# Designing a nanobody against a DUF3224 protein

The target is a DUF3224 domain-containing protein from Pseudomonadota.

Target sequence: MKYNIQVGSHAAQVDIAMDGKGGFTGVISHTEFGDGQITEGKQDGENLTGSVVLDGHTADFKATISGASISGRVSLNWLMGQDFTGLQAA

Starting nanobody, numbered sequentially along its chain: QVQLVESGGGLVQAEGSLRLSCLVSGDFLNAFALGWYRQAPGKQREFVARIRRVSPPVYADSVRGRFTISKDNSKKTLYLQMGSLQPEDTAVYYCRLVVFNTYWGQGTQVTVSS

Every structure and every shift in binding described here comes from computation, and none has been checked by experiment.

## The contacts with target Met80 and Asp55

Q: The first candidate carries D27Y and S55N. In the starting nanobody, Asp27 in CDR1 rests against target Met80, and Ser55 in CDR2 hydrogen-bonds to target Asp55. Suppose we claim that these mutations impair recognition. Is that true?

A: No, predicted recognition stays about steady, and the starting design remains the current lead. Tyr27 still lies against Met80. Asn55 keeps the bonds to Asp55 and adds one to the backbone of target Phe33, with no evident net benefit.

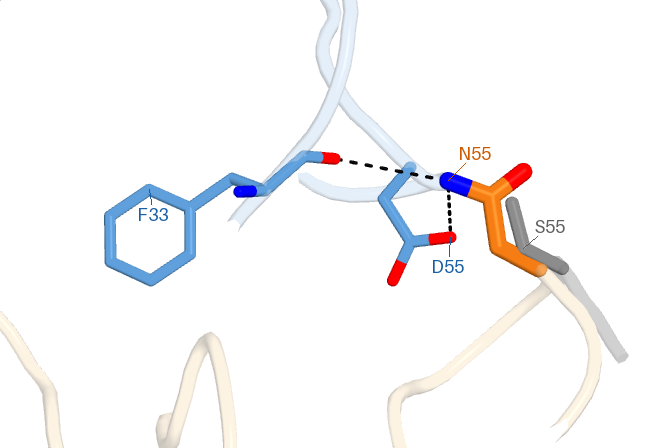
S55N beside target Phe33 and Asp55, with the old side chain gray, the new one orange and target residues blue. Throughout, dashed lines are the polar contacts of just the one model drawn; only those that persist from model to model count as bonds in the text.

## CDR3 and the target's Ser9 region

Q: In CDR3, Val99 grazes target Leu76 and Met80, Asn101 hydrogen-bonds to the backbone of target Ser9, and Thr102 bonds to Ser9 and His10. After V99M, N101L and T102E, does the nanobody bind more or less avidly?

A: Far less avidly, the prediction says, and no reliable pose emerges. Leucine has no side-chain group for hydrogen bonding, which may weaken the attachment at Ser9, though any of these mutations could contribute.

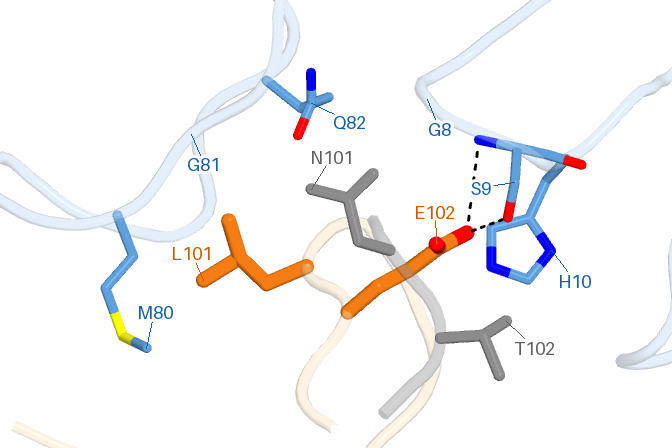
T102E and N101L with target Gly8, Ser9, His10 and Gln82.

Q: Val98 sits against target His10 and Phe33, near Thr102 and its bonds to Ser9 and His10. True or false: V98Y with T102Q boosts affinity.

A: False; predicted affinity drops steeply, and the binder cannot be placed with confidence. Tyrosine may be too bulky for the space valine fills, and glutamine may overreach threonine's partners.

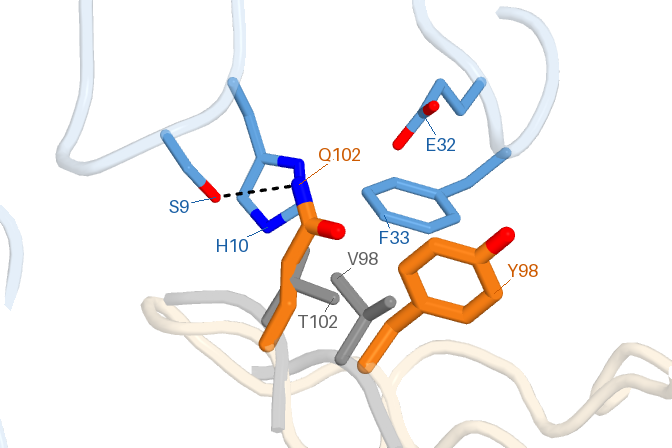
V98Y and T102Q with target Ser9, His10, Glu32 and Phe33.

Q: Ala31 in CDR1 bonds through its backbone to target His57. Phe100 in CDR3 nestles among target Val7, Val74, Leu76, Gly81 and Gln82, while its backbone pairs with that of Ser9. How does the A31Y, F100L candidate compare with the current lead?

A: It falls far short in predicted affinity, with no dependable pose. Leucine may fill that largely hydrophobic pocket less well than a flat ring, or the new tyrosine may crowd His57.

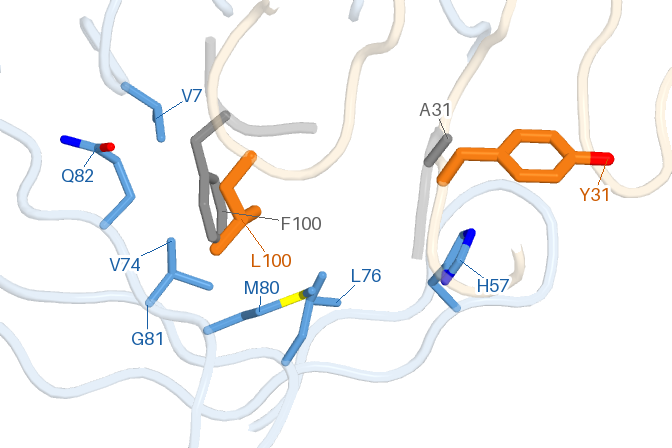
F100L and A31Y with target Val7, His57, Val74 and Leu76.

Q: Arg52 in CDR2 hydrogen-bonds to the backbone of target Phe33, and Phe100 occupies the pocket by target Val74 and Leu76. Is binding gained or reduced with R52L and F100Y?

A: Greatly reduced in the model, which finds no convincing complex. Tyrosine keeps the ring but adds a hydroxyl, which is costly to bury without a partner. That is a plausible cause, although R52L is not tested separately.

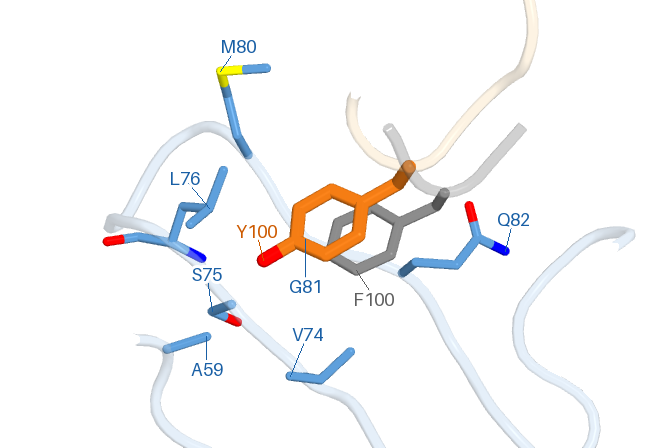
F100Y with target Val74, Leu76, Met80 and Gln82.

## Around target Glu32 and the Asp55 loop

Q: Leu29 in CDR1 only brushes target His57, while Arg96 in CDR3 forms a salt bridge with target Glu32. Would one expect the L29R, R96G candidate to bind less well than the current lead?

A: Yes, much weaker binding is expected, and the pose becomes uncertain. Glycine cannot supply the salt bridge and may also loosen the base of CDR3, so R96G is the likelier suspect.

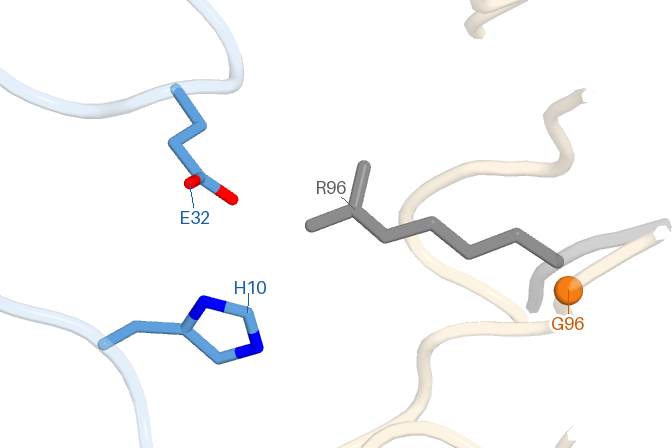
R96G with target His10 and Glu32.

Q: Asp27 touches target Met80, and Arg50 in CDR2 leans on target Glu32. Arg53 hydrogen-bonds to target Asp55 and Gly56 and lies across Gly56 and His57. Is it true that D27G, R50M and R53H together impair recognition?

A: True, predicted recognition is impaired. Gly27 hardly reaches Met80, and Met50 has no stable target contact. His53 stays against Gly56 and His57 and bonds to Asp55, but loses the bond to Gly56. Elsewhere, the binder's Val54 loses its backbone bond to Asp55, and Thr102 its bond to target His10. These scattered losses probably add up.

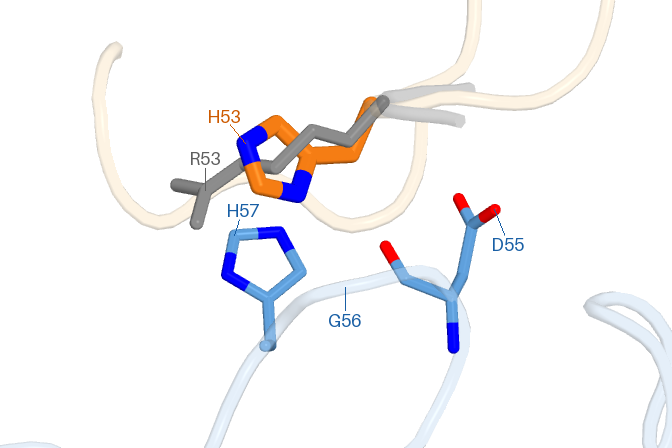
R53H with target Asp55, Gly56 and His57.

Q: Arg53 holds the target loop at Asp55 and Gly56, and Phe100 fills the pocket by target Val74. After R53S and F100V, is binding more or less avid?

A: Much less avid, by prediction, and no pose is trustworthy. Both side chains shrink, so the binder probably gives up packing at separate parts of the site at once.

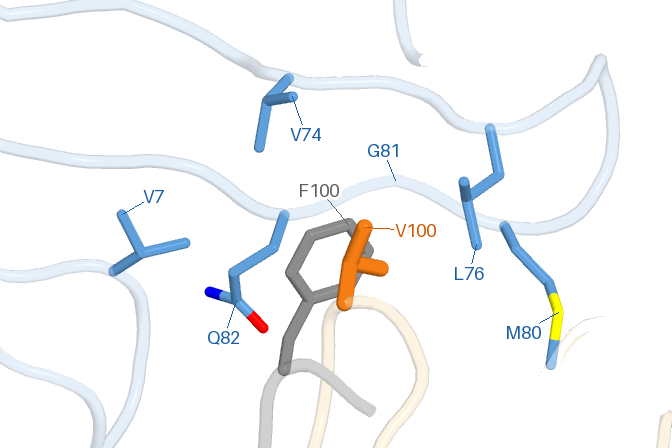
F100V with target Val7, Val74, Leu76 and Gln82.

Q: The binder's Phe32, in CDR1, presses on target Phe33 and His57. Ser55 bonds to target Asp55, and Phe100 sits in its pocket. True or false: F32S, S55K and F100Y raise affinity.

A: False; computed affinity falls sharply, with no settled pose. Serine removes a hydrophobic surface, lysine replaces a short hydrogen-bonding side chain, and the hydroxyl at 100 is again present. Their effects cannot be separated.

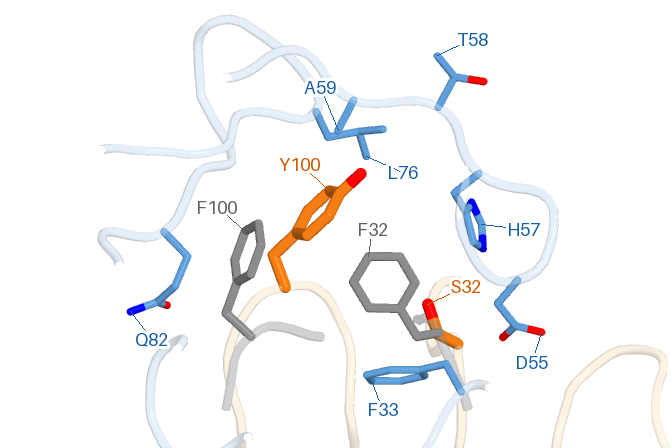
F100Y and F32S with target Phe33, His57, Leu76 and Gln82.

## CDR1 and its neighbouring loops

Q: The binder's Ala33 touches target Phe33, and Thr102 bonds to target Ser9 and His10. How does the A33R, T102V candidate compare with the current lead?

A: Its predicted affinity is far lower, and its placement is unreliable. Arginine may not fit where a methyl group meets the target's ring. Valine keeps threonine's shape but lacks its hydrogen-bonding hydroxyl.

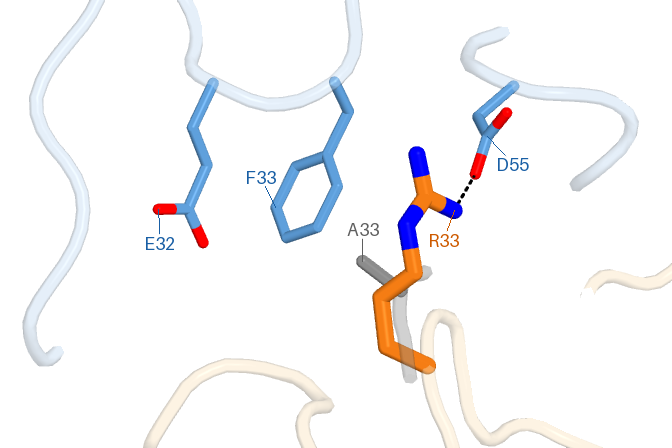
A33R with target Glu32, Phe33 and Asp55.

Q: Asn30 rests on target Leu76, and Arg50 on target Glu32. Is binding gained or reduced with N30G and R50M?

A: Heavily reduced, according to the prediction, with no credible pose. An earlier candidate containing R50M still had a defined pose, so glycine at 30 may add to the damage by removing packing and making CDR1 more flexible.

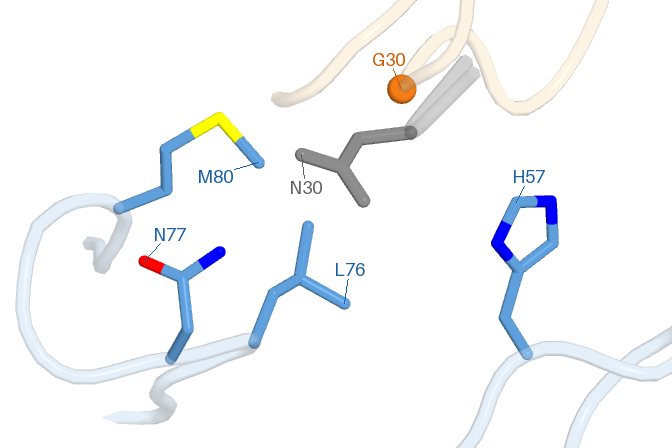
N30G with target His57, Leu76, Asn77 and Met80.

Q: Ala31 bonds through its backbone to target His57, and Ser55 bonds to target Asp55. Would one expect A31E with S55G to bind less well than the current lead?

A: Yes, far weaker binding is predicted, and the model settles on no clear arrangement. Glycine has no side chain to offer Asp55, and glutamate, like tyrosine before it, may be too large for position 31.

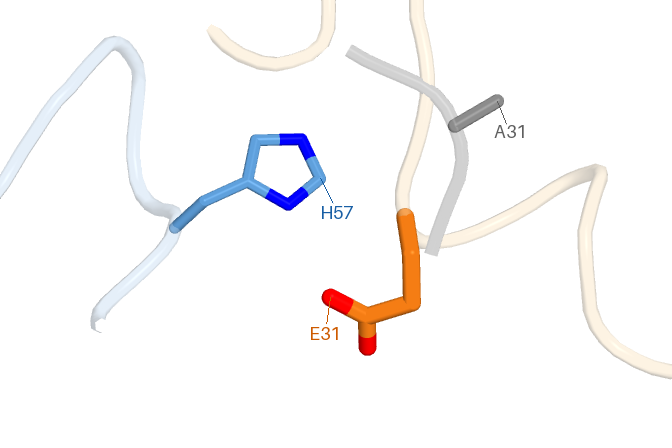
A31E laid onto the earlier design's pose, beside target His57.

Q: Arg53 bonds to the target's Asp55 loop, and Asn101 to the backbone of target Ser9. Is it true that R53F with N101K impairs recognition?

A: True, and severely so in the prediction, which yields no firm pose. Phenylalanine lacks arginine's polar tip, while lysine may be too long to reproduce asparagine's bond.

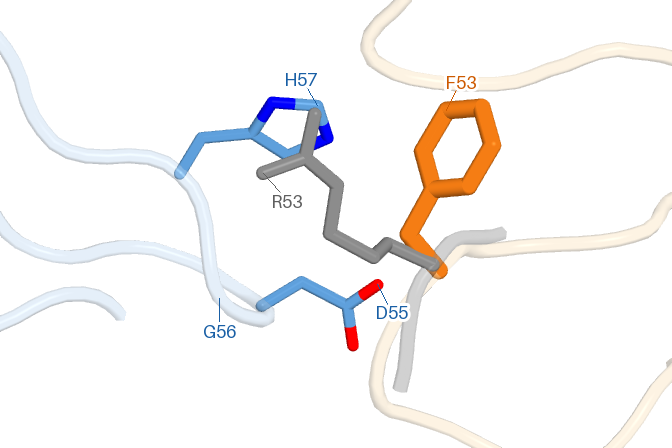
R53F laid onto the earlier design's pose, with target Asp55, Gly56 and His57.

## The surface around target Phe33

Q: Asp27 lies against target Met80, and Arg52 bonds to the backbone of target Phe33. After D27F and R52M, does the nanobody bind more or less avidly?

A: More avidly, the model suggests, and this candidate becomes the current lead. Phe27 offers Met80 a nonpolar partner, and Met52 trades the hydrogen bond for packing against Phe33 and target Asp55. Better hydrophobic contact is a likely reason, but neither mutation is isolated, and a tyrosine ring at 27 brought no net gain alongside S55N.

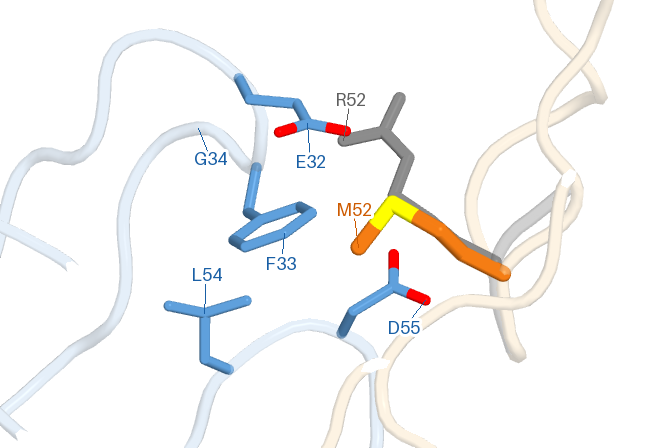
R52M with target Glu32, Phe33, Leu54 and Asp55.

Q: In the current lead, the binder's Phe32 contacts target Phe33, Leu54, Asp55 and His57, and Ser55 bonds to target Asp55. True or false: F32L with S55T boosts affinity.

A: True, predicted affinity rises, and both mutations join the current lead. Leu32 touches only the hydrophobic Phe33 and Leu54, while Thr55 preserves serine's bonds. The contacts do not explain the gain; perhaps leucine fits more easily or threonine stiffens the loop.

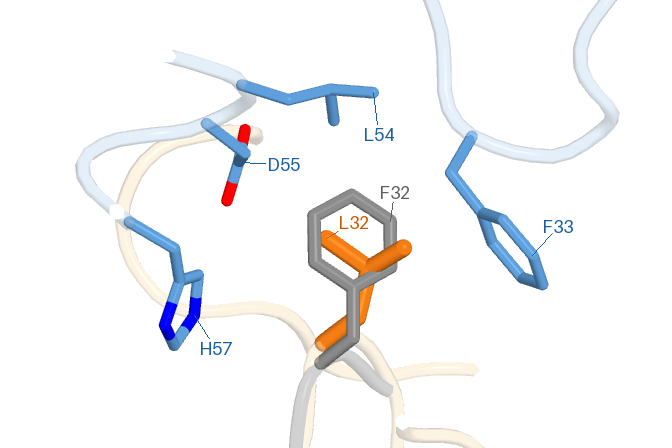
F32L with target Phe33, Leu54, Asp55 and His57.

## The contacts with target His10 and His57

Q: Leu29 skims target His57. Thr102 now bonds to target Ser9 through its backbone and also bonds to His10. How does the L29G, T102I candidate compare with the current lead?

A: It falls short in predicted affinity. Gly29 remains marginal, and Ile102 merely rests on Ser9 without those bonds. CDR3 rearranges its contacts: the backbones of Val99 and Phe100 gain bonds to His10, and Asn101 gains one to Ser9. Meanwhile Val98 leaves His10, and Asn101 loses a bond to target Gln82. Losing the polar group at 102 may drive this shift.

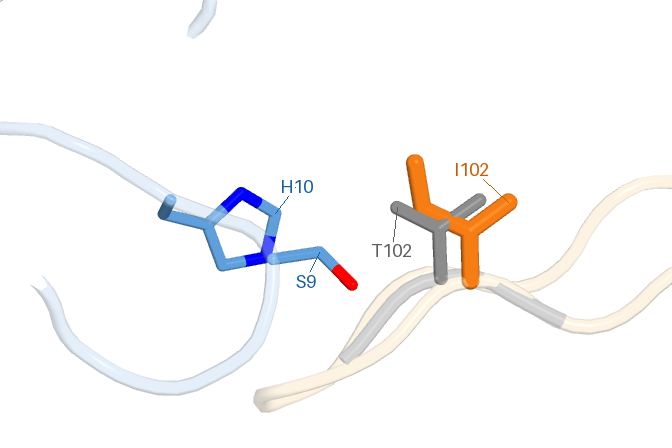
T102I with target Ser9 and His10.

Q: Leu29 is barely in reach of target His57, Arg53 bonds to target Asp55 and Gly56, and Thr102 bonds to target Ser9 and His10. Is binding gained or reduced with L29E, R53K and T102D?

A: Gained, by prediction, and all three mutations enter the current lead. Glu29 stays peripheral, Lys53 reproduces arginine's contacts, and Asp102 retains the bonds to Ser9 and His10. Unchanged contacts leave the gain unexplained, though a short carboxylate may suit the histidine well.

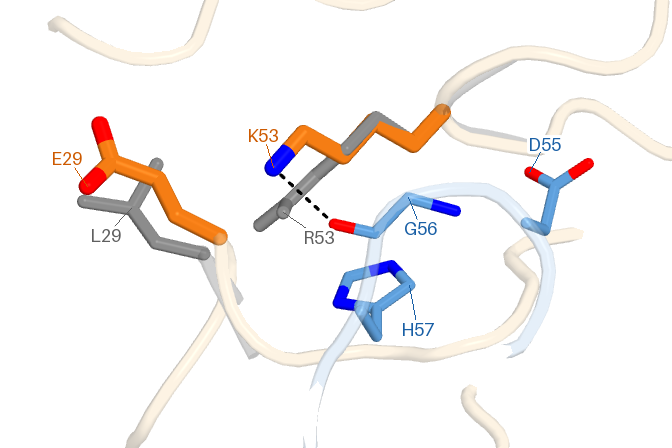
R53K and L29E with target Asp55, Gly56 and His57.

## The whole interface

The best design overall carries D27F, L29E, F32L, R52M, R53K, S55T and T102D. It is predicted to bind far better than the starting nanobody, with a confidently modelled interface.

Final sequence: QVQLVESGGGLVQAEGSLRLSCLVSGFFENALALGWYRQAPGKQREFVARIMKVTPPVYADSVRGRFTISKDNSKKTLYLQMGSLQPEDTAVYYCRLVVFNDYWGQGTQVTVSS

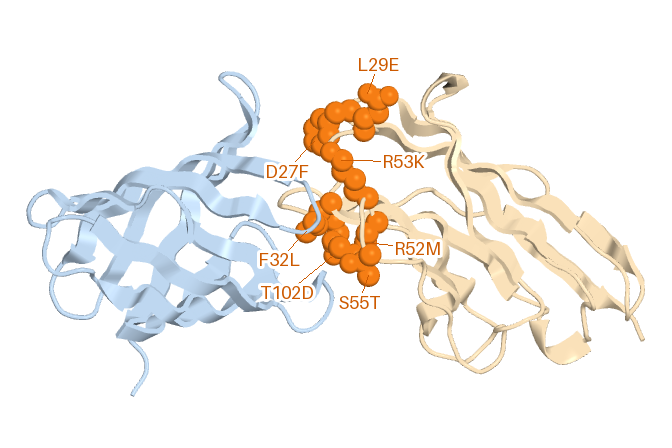
The final complex, with the target pale blue, the binder pale orange and side chains that differ from the start as orange spheres.

What does this target want from a binder? Mutations always come in groups here, so each preference is an inference. In CDR3, the predictions favor Phe100 in the pocket by target Val7, Val74 and Leu76, with its backbone paired to Ser9. They also favor short polar side chains at 101 and 102 for target Ser9 and His10, a compact Val98, and Arg96 opposite target Glu32.

In CDR1 and CDR2, they favor nonpolar contact: Phe27 on target Met80, and Leu32, Ala33 and Met52 around target Phe33. Arg50 adds a salt bridge to target Glu32 in the final model. The target's Asp55 loop suits a long basic residue at 53, backbone bonding from 53 through 55, and a small polar side chain such as Thr55.

The predictions argue against replacing Phe100, even with tyrosine, enlarging Ala31, Ala33 or Val98, and removing Arg50 or Arg96. They also disfavor long or nonpolar side chains at 101 and 102, and every candidate that introduces a glycine is predicted to bind less well.